# Variants of an 84-residue minibinder against a phage tail assembly chaperone

The surface covered by the binder was largely helical, an oily patch bordered by small hydroxyl-bearing residues on one side and charged residues on the other. It belonged to the target, a tail assembly chaperone protein from unclassified Caudoviricetes, of which the sequence used may be a single domain. No laboratory measurement was made: the structures and every effect on binding were computed by a model.

Target sequence: MIINGKEITAKPIDFNATIELNDLGGDIYSFGTKPLAALRAYLAYCEGVSAEEAGQEIEAHIIGGGGLSDLSTAFMKACDDSAFFKAMITKAKTAEKKQAKNA

Starting binder sequence: GEIEEAEKKFKKLFKSLEEEMAEIMERKFDKFIEAMEKGNKDEAMGYLKILKFFLSMLALEIDDDIYVELFDGYLKFVANVKEQ

In silico complex, binder last:
């Protein structure tokens, strides 16, 4: 994918990736409720930069006329390719209970 | 019946998505249908949770009217799994 003029290789999501994503502000259990934080964290993870730097890149990308579609697609594909991620989201009973309470 | 009509409408809405996104959504929806045909309620709910997660990601990229219709379909499928 290309973000702010840089070509970035999408990284796979495994258990260790989820730990790094959490440290970057992308809690895997709440990706469904905080999609911008998830995208920022994933971009930071793919590049090996801070969440703040990734956020600035996303902002510059959008100001320059870019969109989030390629980043969103890369993230969705990485999640869909990850047996670990799918197992985790399907067993998130706490998130399911909280969402049902708020619905 | 009503479920088959909802399935057709839901898959039709996938055509309004980018090709790779549509393929991902369709694969998960097909797995949901397979689980329902096997009578595996827990497996079916698992696939609906994955679809809900991906739907929230799509909210950034798709028209609000498309998002609302997809989310409405999701709720109908959840209700169907829980009731019958």
């Amino acid at each position: 994918m290309i973000i702010n003029g840089k070509e970035i290789t999408a990284k796979p999501i495994d258990f260790n990736a989820t730990i790094e994503l959490n440290d970057l502000g992308g809690d895997i259990y709440s990706f469904g409720t905080k999609p911008l934080a998830a995208l920022r964290a994933y971009l930071a993870y793919c590049e090996g930069v801070s969440a703040e730097e990734a956020g600035q890149e996303i902002e510059a990308h959008i100001i320059g006329g870019g969109g989030l579609s390629d980043l969103s697609t890369a993230f969705m594909k990485a999640c869909d390719d990850s047996a670990f991620f799918k197992a985790m989201i399907t067993k998130a009973k706490t998130a399911e209970k909280k969402q049902a309470k708020n619905a | 019946g009503e479920i088959e009509e909802a399935e057709k409408k839901f898959k039709k809405l996938f055509k309004s998505l980018e090709e790779e996104m549509a393929e991902i959504m369709e694969r998960k929806f097909d797995k949901f249908i397979e689980a329902m045909e096997k009578g595996n309620k827990d497996e079916a709910m698992g696939y609906l949770k994955i679809l809900k997660f991906f739907l929230s990601m799509l909210a950034l990229e798709i028209d609000d009217d498309i998002y609302v219709e997809l989310f409405d379909g999701y709720l109908k499928f959840v209700a169907n799994v829980k009731e019958q």

On the target, Phe31, Pro35, Leu36, Leu39, Phe75 and Met76 supplied most of the oily patch. Ser69, Ser72 and Thr73 offered polar groups, while Lys77, Asp80, Lys86 and Lys93 brought charge. The binder met this surface mainly with its second and third helices. Each variant below was compared with the best design so far, which at first was the starting binder.

## 1. Methionine 21 to glutamine

This swap on the binder's second helix was predicted to bind better, and it was carried forward. Met21 had packed against target Ser72, Thr73 and Met76. Gln21 kept the contact with Met76 and added hydrogen bonds to Ser72 and Thr73. A likely reason is that a polar side chain suited the two hydroxyl-bearing residues better than an oily one.

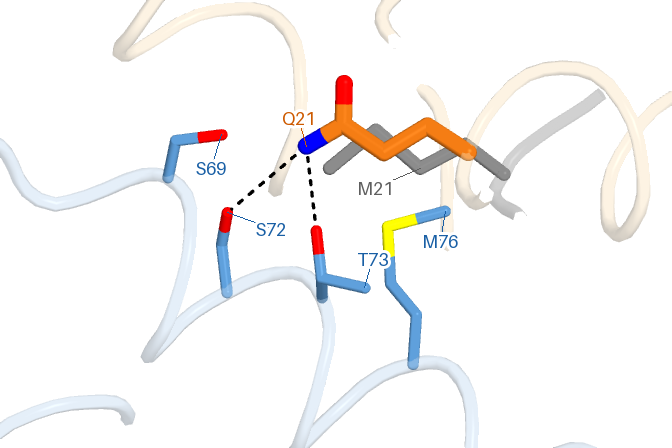
Methionine 21 to glutamine, with the old side chain in gray, the new one in orange and target residues Ser69, Ser72, Thr73 and Met76 in blue. These views use one predicted model apiece and draw its polar contacts as dashes; the discussion ignores those that don't recur across predictions.

## 2. Leucine 58 to arginine

The variant was predicted to bind worse and was set aside. Leu58, on the third helix, had rested against target Met76. The model did not settle on a placement for Arg58, so its new contacts are unknown. Placing a charge beside an oily methionine probably cost more than it returned.

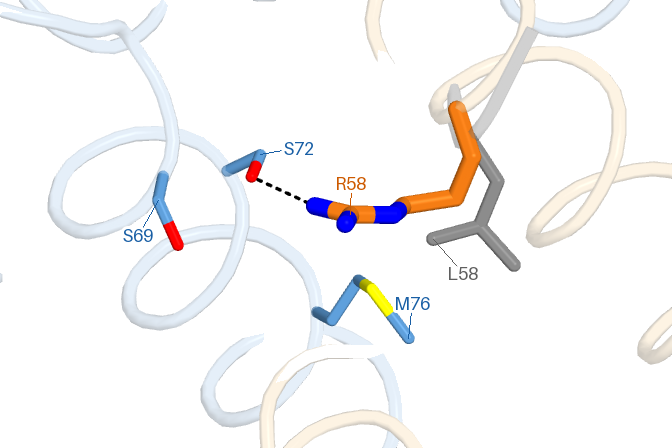
Leucine 58 to arginine, near target residues Ser69, Ser72 and Met76.

## 3. Methionine 57 to glutamate

Here the predicted binding was much worse, and the best design so far stood. Met57 lay on the third helix in the middle of the oily patch, touching target Phe31, Leu39, Phe75 and Met76. Glu57 had no reliable modelled position. The likely problem was a negative charge among oily neighbors that could not pair with it.

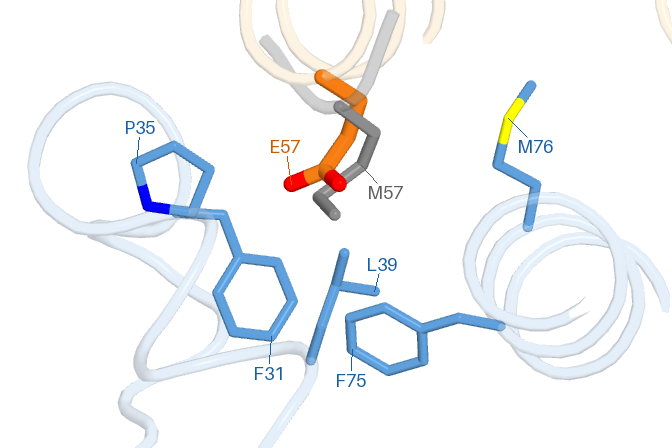
Methionine 57 to glutamate, with the variant laid onto the earlier design's pose, near target residues Phe31, Pro35, Leu39, Phe75 and Met76.

## 4. Glutamine 21 to asparagine

Shortening the side chain gained in the first variant was predicted to make binding much worse, so Gln21 was kept. It had hydrogen-bonded to target Ser72 and Thr73 while packing on Met76; no dependable arrangement emerged for Asn21. Asparagine carries the same amide group on a shorter side chain, so reach, rather than polarity, may have been what was lost.

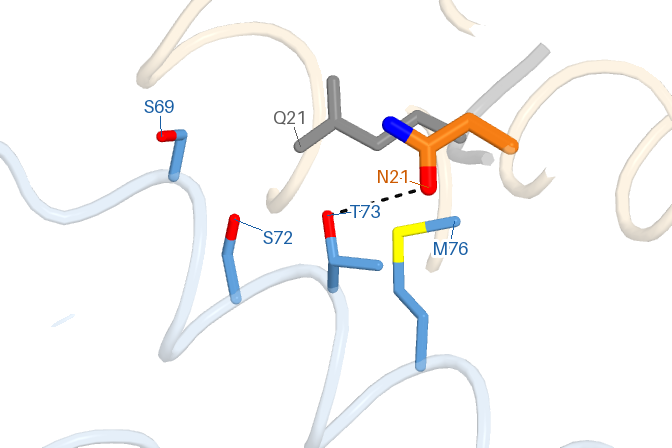
Glutamine 21 to asparagine, near target residues Ser69, Ser72, Thr73 and Met76.

## 5. Phenylalanine 53 to isoleucine

This third-helix swap was predicted to bind much better and became part of the best design so far. Phe53 had packed on target Phe31 and Cys79, whereas Ile53 kept only Phe31. Two salt bridges elsewhere also disappeared, from Glu20 to Lys77 and from Asp42 to Lys97. The contacts therefore do not explain the gain; they show only that the smaller side chain remained oily and stayed against Phe31.

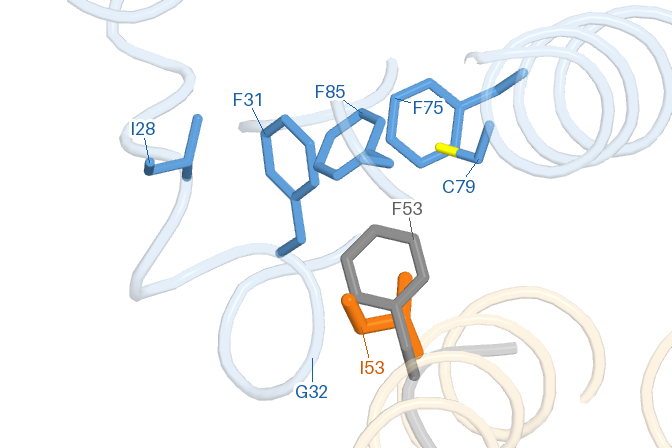
Phenylalanine 53 to isoleucine, near target residues Ile28, Phe31, Gly32, Phe75, Cys79 and Phe85.

## 6. Aspartate 42 to asparagine, with isoleucine 53 to leucine

Together these third-helix swaps were predicted to bind worse, and neither was kept. Asp42 had only grazed target Lys93, and Asn42 made no lasting contact. Leu53 still packed on Phe31 and added Phe85, while Ile50 gained a contact with Lys86. More contacts did not bring better predicted binding, and the pair cannot show which swap did the harm.

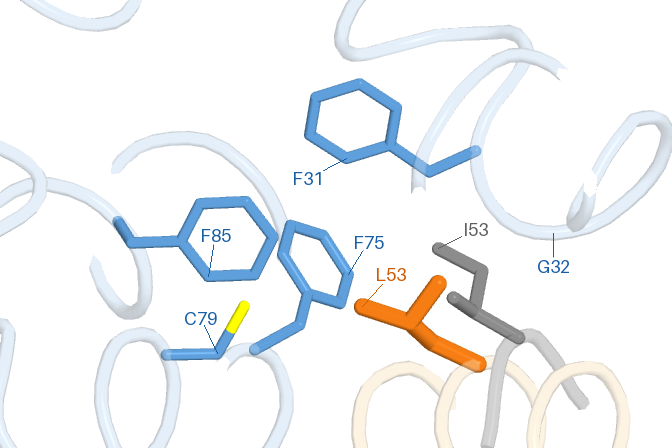
Isoleucine 53 to leucine, near target residues Phe31, Gly32, Phe75, Cys79 and Phe85.

## 7. Aspartate 42 to proline

On its own, this swap was predicted to leave binding about the same, and Asp42 was retained. The original side chain had come only marginally close to target Lys93; Pro42 had an equally slight contact with Thr90. Ile50 again gained packing on Lys86. With so little contact at position 42 before or after, a small effect is unsurprising.

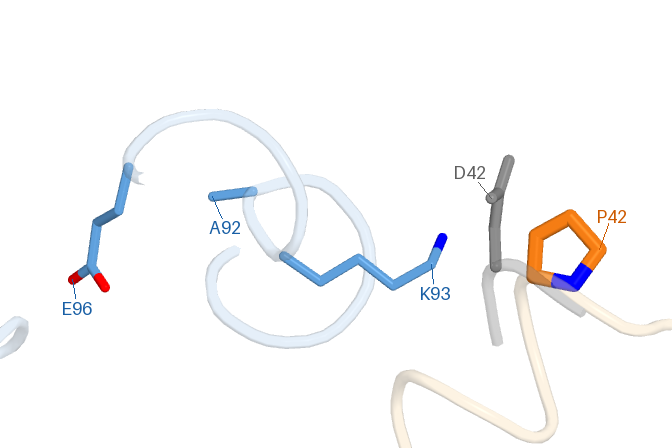
Aspartate 42 to proline, near target residues Ala92, Lys93 and Glu96.

## 8. Lysine 28 to asparagine, with lysine 38 to glutamate

This pair on the second helix was predicted to bind better, and both swaps were carried forward. Lys28 had packed on target Asp80 and formed a salt bridge with it; Asn28 replaced these with a hydrogen bond. Position 38 had no steady target contact in either form. Ile50 and Ile53 also gained packing, on Lys86 and Ile89 respectively. Removing a positive charge near target Lys86 may have helped, but the two swaps were never separated.

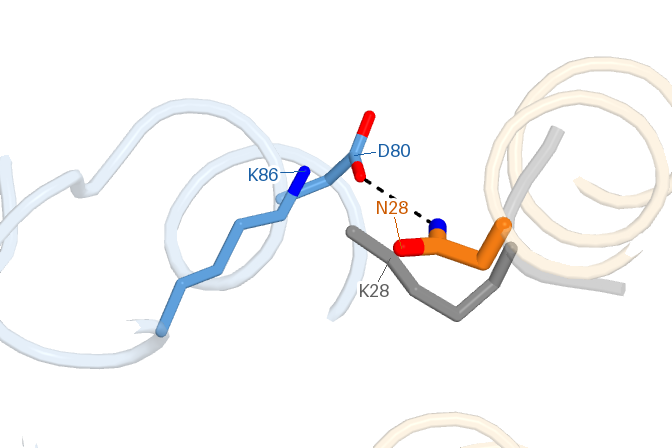
Lysine 28 to asparagine, near target residues Asp80 and Lys86.

## 9. Methionine 57 to leucine

The predicted binding was about the same, so Met57 stayed. Leu57 held on to target Pro35, Leu39 and Phe75 but lost Phe31 and Met76. Gln21 lost its contacts with Ser72 and Thr73, and Glu61 its hydrogen bond to Ser72. Leucine is also oily and similar in size, which probably let it stand in for methionine despite these losses.

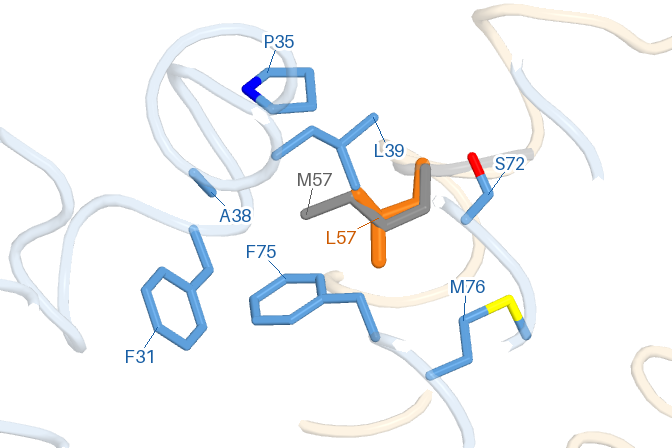
Methionine 57 to leucine, near target residues Phe31, Pro35, Ala38, Leu39, Ser72, Phe75 and Met76.

## 10. Lysine 49 to glutamine, with leucine 55 to valine

These two third-helix swaps were predicted to bind much worse and were dropped. Lys49 had hydrogen-bonded to the backbone of target Ala92 and packed on Lys93, but Gln49 made only a faint contact with Ile89. Position 55 touched nothing on the target before or after. Contacts from Gln21 and Ser56 were also lost. The shorter, uncharged glutamine may have failed to replace lysine's contacts, though the combined result leaves the cause open.

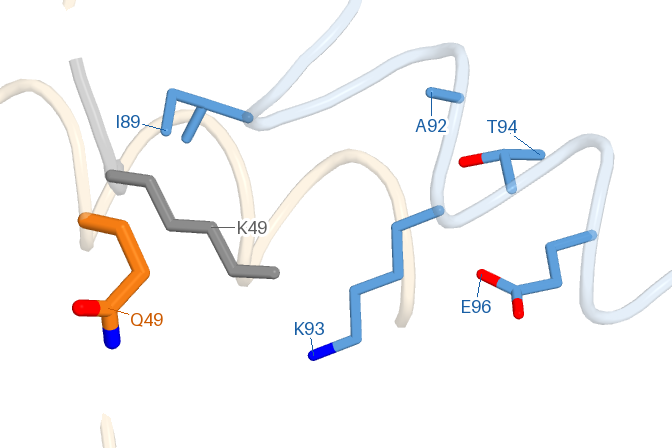
Lysine 49 to glutamine, near target residues Ile89, Ala92, Lys93, Thr94 and Glu96.

## 11. Leucine 60 to glutamate

Binding was predicted to be worse, and Leu60 was kept. Near the end of the third helix, it had packed on target Pro35, Leu36 and Leu68, while Glu60 had no steady contact with the target. Phe54 gained packing on Phe85, but contacts from Gln21 and Ser56 were lost. A charged side chain was probably a poor substitute in this oily spot.

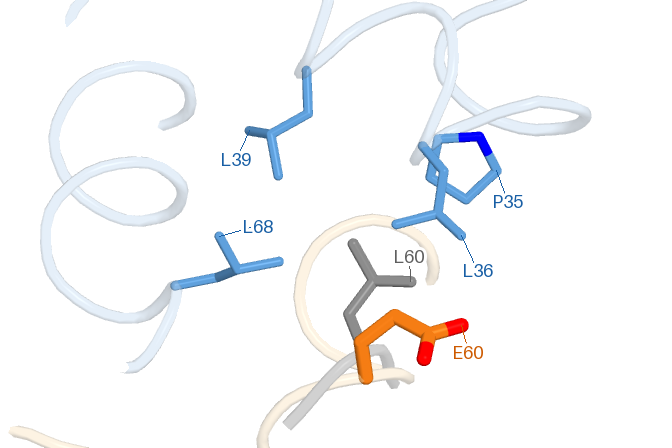
Leucine 60 to glutamate, near target residues Pro35, Leu36, Leu39 and Leu68.

## 12. Alanine 22 to glycine

This second-helix swap was predicted to bind about the same and was not adopted. Neither Ala22 nor Gly22 had a steady target contact. The change removed only a small side chain from a position away from the interface, which fits the absence of a clear effect.

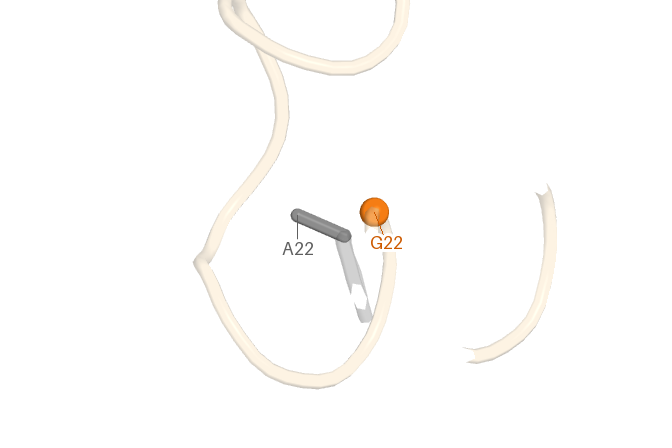
Alanine 22 to glycine, with no target residue close enough to be drawn.

## 13. Lysine 49 to tryptophan, with leucine 60 to glutamate

The pair was predicted to bind much worse, and the best design so far was unchanged. Trp49 packed on target Ile89 and Lys93 but lost lysine's hydrogen bond to the backbone of Ala92. Glu60 made only slight contact with Leu36, in place of leucine's packing on Pro35, Leu36 and Leu68. Glutamate 60 had already been predicted to weaken binding by itself; how much tryptophan added cannot be separated here.

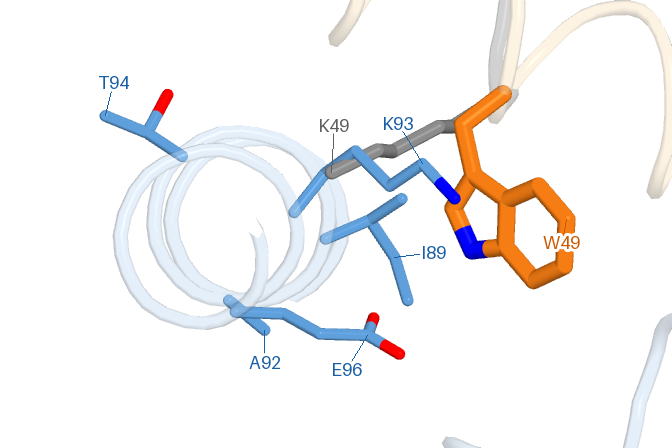
Lysine 49 to tryptophan, near target residues Ile89, Ala92, Lys93, Thr94 and Glu96.

## 14. Methionine 57 to leucine, with valine 68 to alanine

Predicted binding was about the same, and neither swap was carried forward. Leu57 kept target Pro35, Leu39, Phe75 and Met76, losing only Phe31. Position 68, on the fourth helix, had no steady target contact in either form. Gln21 and Glu61 each lost a hydrogen bond to Ser72. As before, one oily side chain seemed able to replace another at position 57.

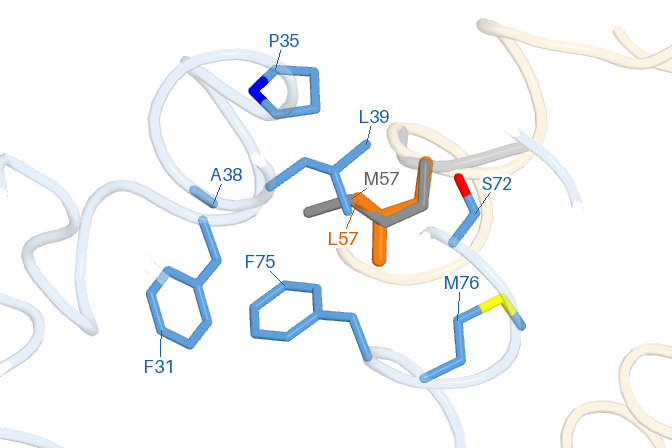
Methionine 57 to leucine, near target residues Phe31, Pro35, Ala38, Leu39, Ser72, Phe75 and Met76.

## 15. Glutamate 61 to leucine

This loop swap was predicted to bind about the same, so Glu61 remained. Glu61 had hydrogen-bonded to Ser72 and to the backbone of Ser69 on the target, also packing on Ser69. Leu61 gave up both bonds and packed on Leu68 and Ser69. New oily contact may have offset the lost polar contacts, even though Gln21 and Ser56 lost contacts too.

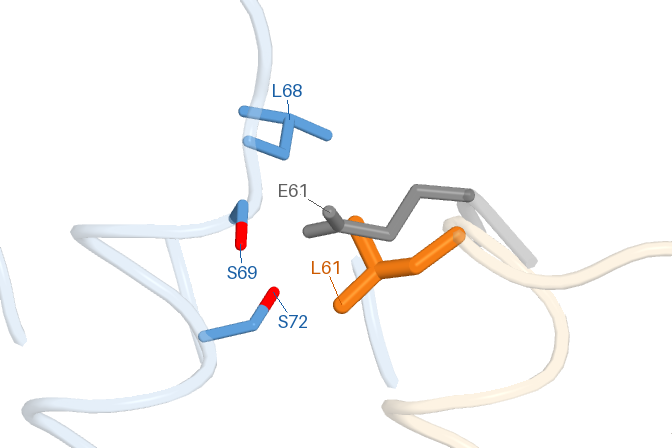
Glutamate 61 to leucine, near target residues Leu68, Ser69 and Ser72.

## 16. Aspartate 72 to asparagine

The variant was predicted to bind about the same and was not kept. Position 72, on the fourth helix, had no steady target contact before or after the swap. Met57 lost its packing on target Phe31, but this brought no clear change. Removing a charge so far from the interface probably mattered little.

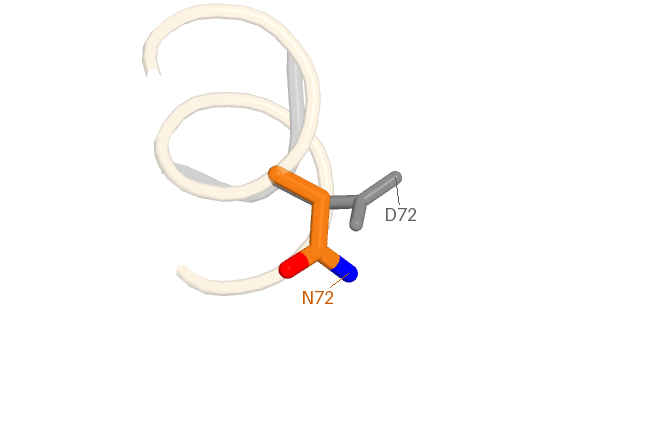
Aspartate 72 to asparagine, with no target residue close enough to be drawn.

## The final design

The best design overall was the one reached with asparagine 28 and glutamate 38, which also carried glutamine 21 and isoleucine 53. It was predicted to bind much better than the starting binder.

Final binder sequence: GEIEEAEKKFKKLFKSLEEEQAEIMERNFDKFIEAMEEGNKDEAMGYLKILKIFLSMLALEIDDDIYVELFDGYLKFVANVKEQ

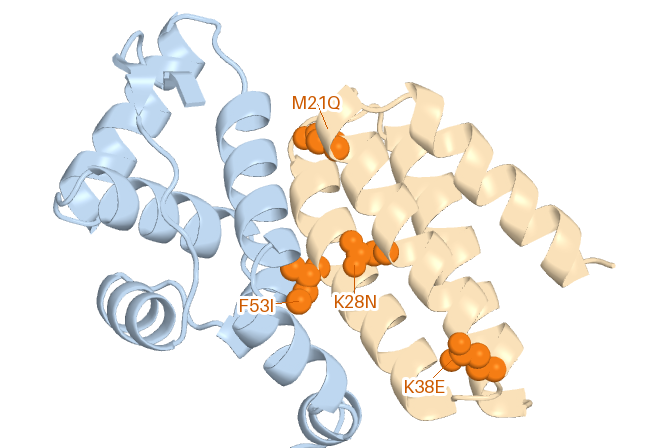
The whole final complex, with the target in pale blue, the binder in pale orange and the side chains that differ from the start as orange spheres.

## What this target wants from a binder

The predictions favored an oily core on the third helix. Position 57, facing target Phe31, Pro35, Leu39, Phe75 and Met76, accepted methionine or leucine but not glutamate. Leucine was favored over arginine at 58, beside Met76, and over glutamate at 60, beside Pro35, Leu36 and Leu68. At 53, isoleucine was favored over phenylalanine, for reasons the contacts left unclear; leucine there was tested only alongside another swap.

Around this core, polar side chains needed the right length. Glutamine at 21 suited Ser72, Thr73 and Met76, whereas the shorter asparagine did not. Asparagine at 28, facing Asp80 near Lys86, was promising but unproven apart from glutamate 38. Lysine at 49 seemed worth keeping for its contacts with Ala92 and Lys93, although both replacements were tested in pairs.

Glutamate 61 looked replaceable by leucine despite its hydrogen bonds, and aspartate 42 by proline. Single swaps at 22 and 72, away from the target, made little predicted difference. The clearest things to avoid were charges in the oily core and a shortened side chain at position 21.